The target, a histidine phosphatase family protein from Gammaproteobacteria: MAELLLVRHGQASFGAADYDKLSELGVEQSRALGRWWSSCQLQVDSLMAGTMRRHRETAEGAMIALPNPPELAIDGGFDEYDFQDVLLRYRPDFAEGGIMQRLVAEKSNPKQAFQELFSQATARWMGGRNDDEYEESWPQFRDRVVAALQRVLEDDSRRRTAVFTSGGPIGAAVQWVLGLDNEQMQSLNWVIANSSVTSIIYRPGQVSLSYFNNFAHLQQTSDRSFITYR

The starting design, an 88-residue minibinder: MLRVFKVKNLDEAMEVLRKEVYDPDSLIFLEFFFEMLARVAGYGKGDPDELEAHLELYLEEDDEDLDIYFYKNGDVEIYIGDKDDDDN

A model of the two together, with the target as the first chain:
Amino acid sequence: MAELLLVRHGQASFGAADYDKLSELGVEQSRALGRWWSSCQLQVDSLMAGTMRRHRETAEGAMIALPNPPELAIDGGFDEYDFQDVLLRYRPDFAEGGIMQRLVAEKSNPKQAFQELFSQATARWMGGRNDDEYEESWPQFRDRVVAALQRVLEDDSRRRTAVFTSGGPIGAAVQWVLGLDNEQMQSLNWVIANSSVTSIIYRPGQVSLSYFNNFAHLQQTSDRSFITYR
Amino acid sequence: MLRVFKVKNLDEAMEVLRKEVYDPDSLIFLEFFFEMLARVAGYGKGDPDELEAHLELYLEEDDEDLDIYFYKNGDVEIYIGDKDDDDN
């Protein structure tokens, strides 16, 4: 019996246009995770991250409190999808200045308006009728995430692997394990917290979701601002 | 009791909002809105006298109004408080 921990990266900075670095809070979330694992005497014998800077920085933060952490391996199968590509194929006008003001002004509930926009853009992407428009189609994204998962599940030399990734890959992983449809997966994606942990336990011929979206390490301070979702 | 915060970028603005806003649904939305805004072409490099967006929210858990002005140069102004001071 082995365990795979899928960690969503800490909160990313909004000001790094070409870089996806963690915010100061994201670094603190990552360090809190590592301290939590250490306090629980959790033994991690394999560490992996996607290629994105925020994935690696989250791993590095968590590693600080781990005794004798393993070397961090990189697997791009755990990279996030390009939401900007997904959004702009659905709404190319969003690259223009002023459009954000028009979008929020058109609805009495701007939160609902943005949720609908996100839902419609991703539904179009996953719908299968427009795959050729995207830099990476939904089947291409899903299949590379599942392949990366299977590489971990097929390696029987490890007892506990932690993978530092994003909400999209975690959603695809949970979808694959549970057989969720796309609508069900998207409802889970919305609530995955920064630095949260999703656990999959496995052995040859068996894969099970143990827990989803655990962020107990953020709750220790009772500071709600420590819990973030982007 | 109107609280005003003037900051220079989205990261500083989110720091203020994280400390001042308790309404979790609004914070989730604001994080998403900030991510989309940061990707608008030319944002942060525009005219400091022009708005990119103006957002108005009622913070249900806080029972307060939130107004945020996003300028094209990246400046952000945040106003939190009860707009209705009428003692009728």

The binder's first helix lies against target Phe14. Its second covers a hydrophobic surface that includes target Met100, Val104, Phe114 and Trp190, bordered by Lys111 and Arg230. All structures and binding outcomes here are a computer model's predictions, not measurements. Each trial mutates the best design so far, called the reference.

Would p.Phe33Tyr make the binder better? Probably, yes, and it becomes the reference. In the second helix, Phe33 rests against target Met100, Val104 and Phe114. Tyrosine keeps the Val104 contact, meets target Gln101 and hydrogen-bonds to its backbone. A ring with a polar tip plausibly suits a hydrophobic patch edged by exposed backbone.

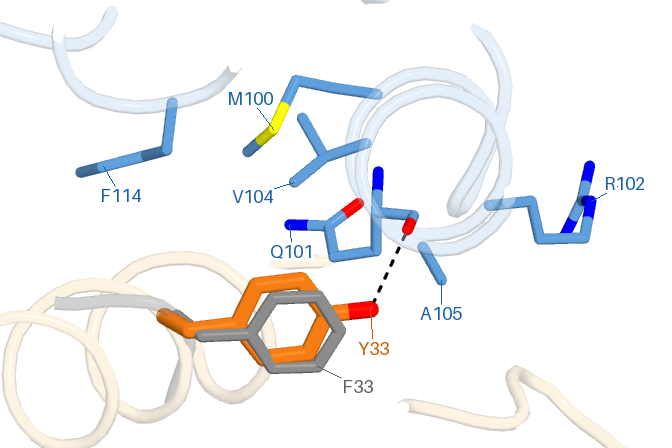
The p.Phe33Tyr mutation, old side chain gray and new orange, with target residues including Gln101 and Val104 in blue. Each close-up shows one of several predicted models, with close polar atoms joined by dashes; the text counts only contacts that most of the models share.

Is predicted binding worse or better with p.Arg18Gln/p.Ser26Asp? Better, and both are kept. Binder Asp26 turns a hydrogen bond with target Lys111 into a salt bridge, while first-helix residue 18 trades target Leu25 for Thr228. Charge pairing may explain the gain, though neither mutation is tested alone. Binder Tyr33 loses its hydrogen bond, so improvement apparently does not require it.

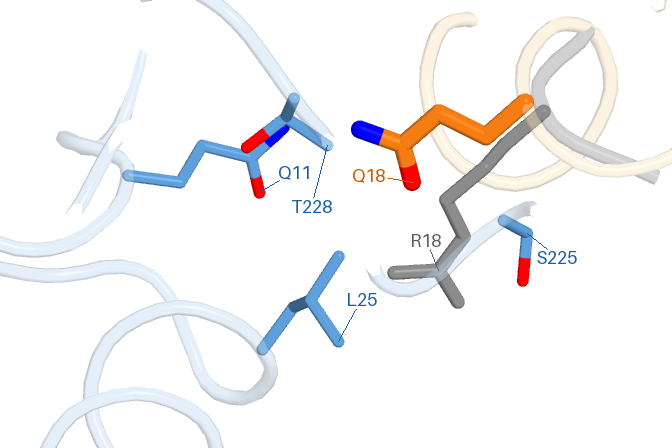
The p.Arg18Gln mutation beside target Leu25, Ser225 and Thr228.

If we introduce p.Tyr22Phe/p.Glu52Lys/p.Leu55Phe, should we expect improvement? No, expect a decline; the reference stands. Loop residue 22 still touches target Arg224. On the binder's second strand, however, Lys52 loses glutamate's hydrogen bond to the target Gly98 backbone, and Phe55 loses leucine's contact with target Pro110. The strand mutations are therefore the likelier cause.

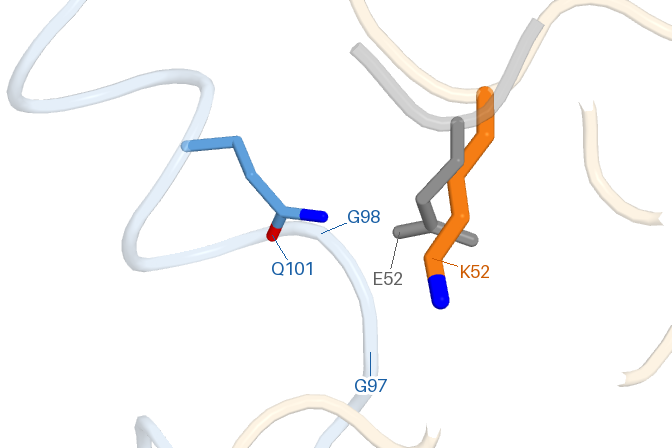
The p.Glu52Lys mutation near target Gly97, Gly98 and Gln101.

Does p.Tyr33Asp improve binding, or is it a liability? It is predicted to be a severe liability and is dropped. The reference's Tyr33 lies against target Met100 and Phe114, whereas the variant cannot be placed reliably. Replacing a large ring with a short, charged group probably sacrifices hydrophobic packing.

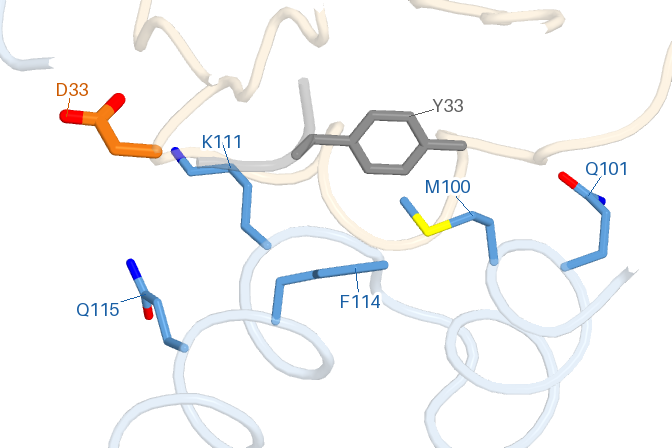
The p.Tyr33Asp variant laid onto the reference's pose, near target Met100 and Phe114.

What is the impact of p.Asp11Glu/p.Ile28Asn on binding strength? Predicted strength decreases, so neither is kept. Binder Glu11 retains target Phe14 but loses aspartate's hydrogen bond to target Ser13. Binder Asn28 gains a hydrogen bond to the target Trp190 backbone but gives up isoleucine's contact with target Tyr229. The new bond may not repay the lost packing.

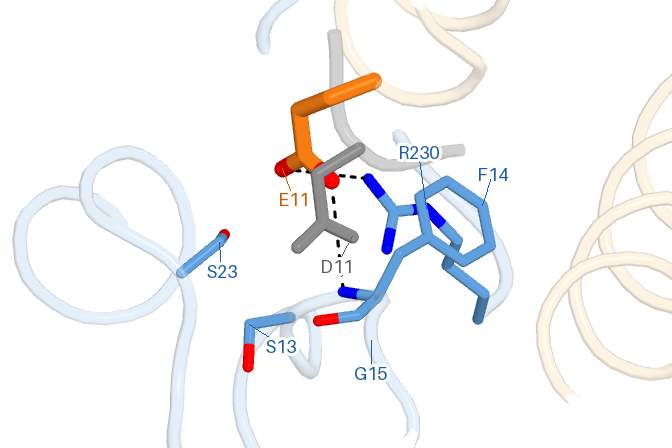
The p.Asp11Glu mutation beside target Ser13, Phe14 and Gly15.

Would p.Pro24Arg/p.Phe32Tyr/p.Tyr33Phe make the binder better? Probably not; it looks worse and is set aside. Binder residue 24 touches target Tyr229 either way. Binder Tyr32 keeps target Phe118 and Trp190 but loses Phe83 and Phe114. Restoring Phe33 undoes an earlier gain and may contribute, although this trial cannot separate the effects.

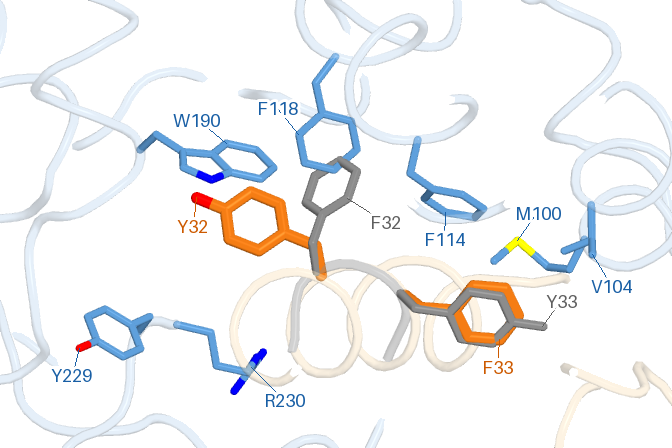
The p.Phe32Tyr/p.Tyr33Phe mutations among target Met100, Phe114, Phe118 and Trp190.

Is modelled binding worse or better with p.Ile28Met/p.Phe32Tyr/p.Met36Phe? Worse, leaving the reference unchanged. Along the second helix, Met28 keeps isoleucine's partners, Tyr32 loses target Phe83 and Phe118, and Phe36 exchanges target Phe94 and Phe114 for Leu87 and Ile99. Bulkier side chains on neighbouring turns may fit this surface less well.

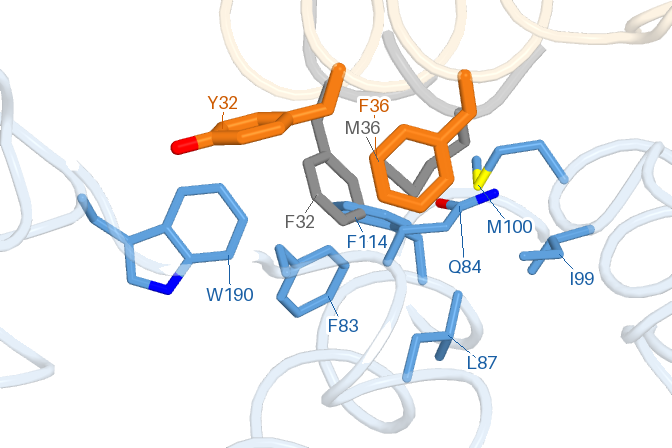
The p.Phe32Tyr/p.Met36Phe mutations with target Phe83, Leu87, Met100 and Trp190.

If we introduce p.Val40Leu/p.Ala41Gly/p.Ala53Val, should we expect improvement? Yes, improvement is expected, and all three join the reference. Loop residue 40 moves from target Phe94 and Met100 to Gln84 and Leu88, while Gly41 stays peripheral. On the strand, Val53 settles against target Gln101 and Arg102, where alanine made only glancing contact. Binder Tyr33 also regains its hydrogen bond. Larger aliphatic side chains and a more flexible loop could each help.

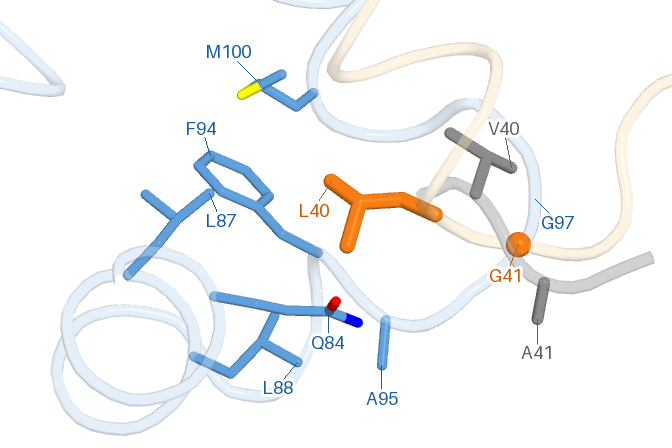
The p.Val40Leu/p.Ala41Gly mutations near target Gln84, Leu88, Phe94 and Ala95.

Does p.Asp11Glu/p.Met14Ala/p.Asp25Glu improve binding, or is it a liability? Neither; it is predicted to be neutral and is not adopted. Binder Glu11 loses hydrogen bonds to the backbone of target Phe14 and Gly15, while binder Ala14 still touches that phenylalanine. Binder Glu25 forms a salt bridge with target Lys111, which aspartate only grazed. The loss and gain may cancel.

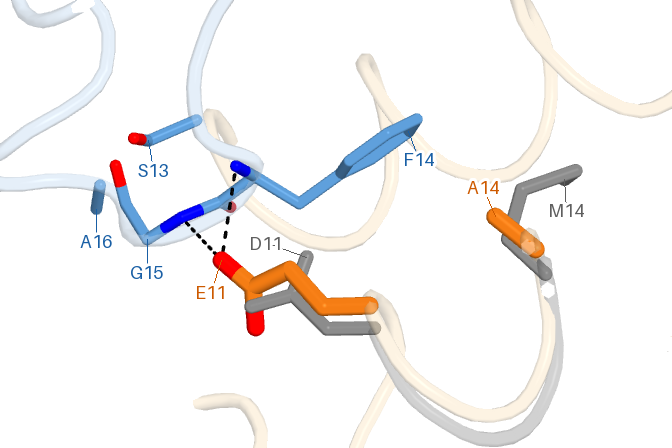
The p.Asp11Glu/p.Met14Ala mutations beside target Ser13, Phe14 and Gly15.

How does p.Tyr33Thr affect binding strength? Predicted strength falls sharply, and tyrosine stays. Binder Thr33 touches only target Met100, giving up Val104, Phe114 and the hydrogen bond to Gln101. A hydroxyl alone seems insufficient: threonine lacks the ring's reach, and its branched shape is less suited to a helix.

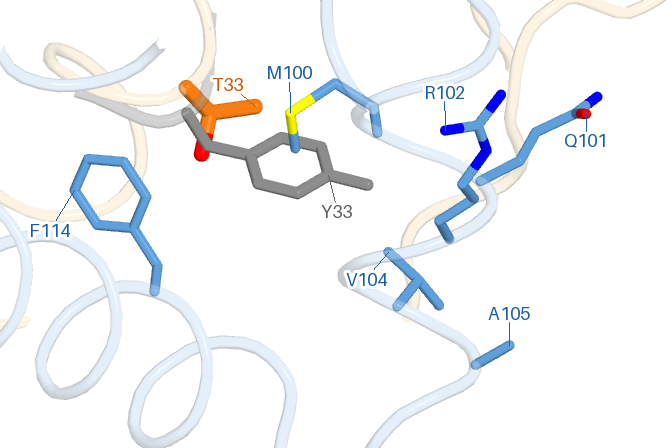
The p.Tyr33Thr mutation among target Met100, Gln101, Val104 and Phe114.

Would p.Met14Val/p.Tyr33His make the binder better? Probably not; it looks far worse and is discarded. Binder Val14 preserves contact with target Phe14. Binder His33 meets target Met100 and Phe114 but loses Gln101 and Val104. The smaller, more polar ring is the likelier cause given the other results at position 33, but valine may contribute.

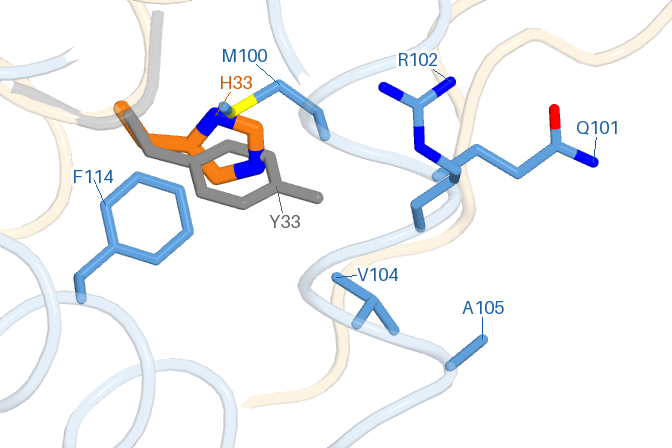
The p.Tyr33His mutation among target Met100, Gln101, Val104 and Phe114.

Is predicted binding worse or better with p.Gly41Val? Worse, so glycine remains. This loop residue skims target Ala95 and Gly97 before the mutation, and Ile99 and Met100 after. Elsewhere, binder Phe29 loses target Val104, and binder Phe32 loses target Trp190 and Arg230. Valine may restrict the loop and shift the neighbouring helix.

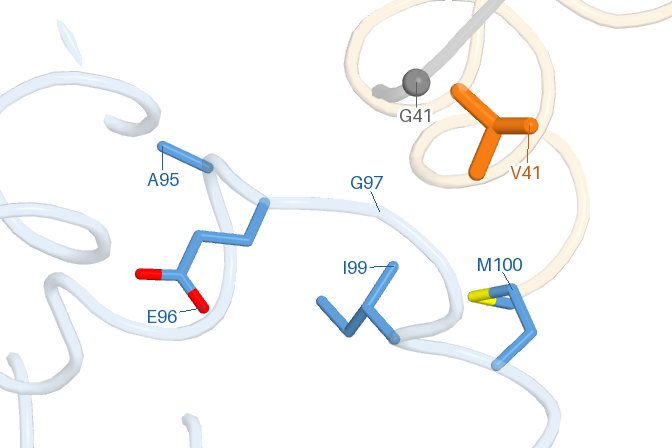
The p.Gly41Val mutation near target Ala95, Gly97, Ile99 and Met100.

If we introduce p.Gln18Met/p.Phe32Ile/p.Leu57Thr, should we expect improvement? No, expect a steep decline; none is kept. Binder residue 18 loses its backbone hydrogen bond to target Arg224, Ile32 loses target Arg230, and strand residue Thr57 gains target Pro110. The salt bridge from binder Glu35 to target Arg230 also disappears. These scattered changes identify no single cause.

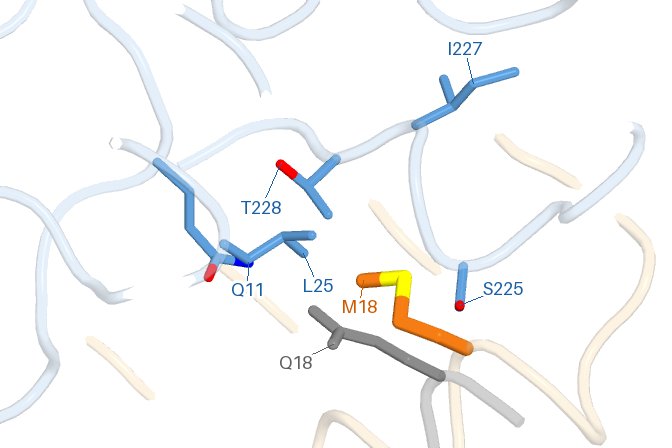
The p.Gln18Met mutation beside target Ser225 and Thr228.

Does p.Phe32Ser improve binding, or is it a liability? Neither; predicted binding is about the same, and the reference stands. Binder Ser32 keeps target Phe114 but loses Trp190 and Arg230, and binder Glu35 again loses its salt bridge. Both ring and bridge thus seem dispensable, so their loss alone is unlikely to explain the previous trial.

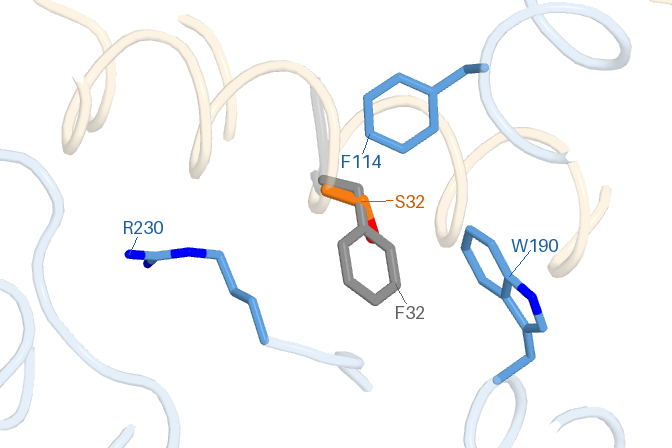
The p.Phe32Ser mutation with target Phe114, Trp190 and Arg230.

What does p.Gln18Ile/p.Phe32Leu/p.Glu56Ile do to binding strength? Computed strength decreases, and the mutations are dropped. Binder Ile18 keeps glutamine's contacts and adds target Ser225; Leu32 keeps phenylalanine's and adds target Phe118. Strand residue 56 hardly reaches target Pro110 in either form. The contacts do not explain this decline.

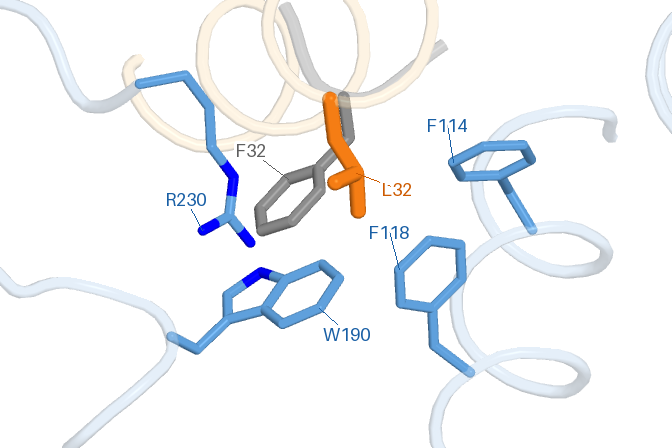
The p.Phe32Leu mutation with target Phe114, Phe118, Trp190 and Arg230.

The best design comes from the eighth trial, carries p.Arg18Gln/p.Ser26Asp/p.Phe33Tyr/p.Val40Leu/p.Ala41Gly/p.Ala53Val, and is predicted to bind far better than the start, with a confidently modelled interface.

Its sequence: MLRVFKVKNLDEAMEVLQKEVYDPDDLIFLEFYFEMLARLGGYGKGDPDELEVHLELYLEEDDEDLDIYFYKNGDVEIYIGDKDDDDN

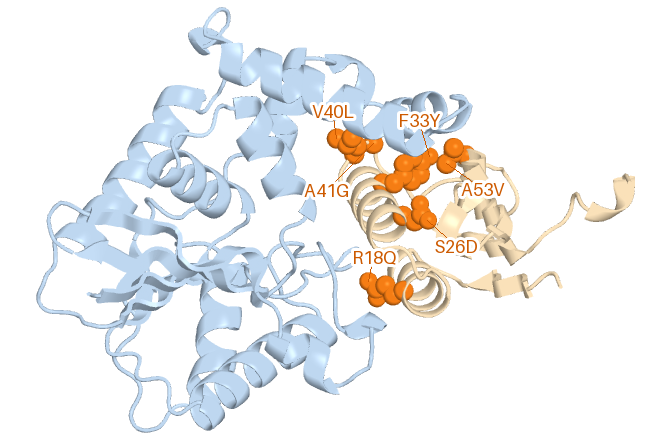
The final complex, target pale blue and binder pale orange, with side chains that differ from the start as orange spheres.

Against this target, the predictions favor a helix with a hydrophobic face: binder Ile28 against target Trp190 and Tyr229, Phe29 against target Val104 and Phe114, and Met36 against target Phe83 and Met100. The clearest preference is tyrosine at binder position 33, combining ring packing with access to the target Gln101 backbone. Neighbouring position 32 tolerates serine despite its many contacts as phenylalanine.

Around that core, binder Asp11 and Met14 hold target Phe14, and binder Glu31 bonds to the backbone of target Tyr229 and Arg230. The predictions also favor an acid near target Lys111, glutamine at binder position 18, leucine at 40 and valine at 53, although these gains come only in combinations. They favor glycine over valine at 41, and argue against aspartate, threonine and probably histidine at 33. More tentatively, they discourage a polar residue at 28, nonpolar replacements at 18, and disturbing the strand contacts at 52 and 55.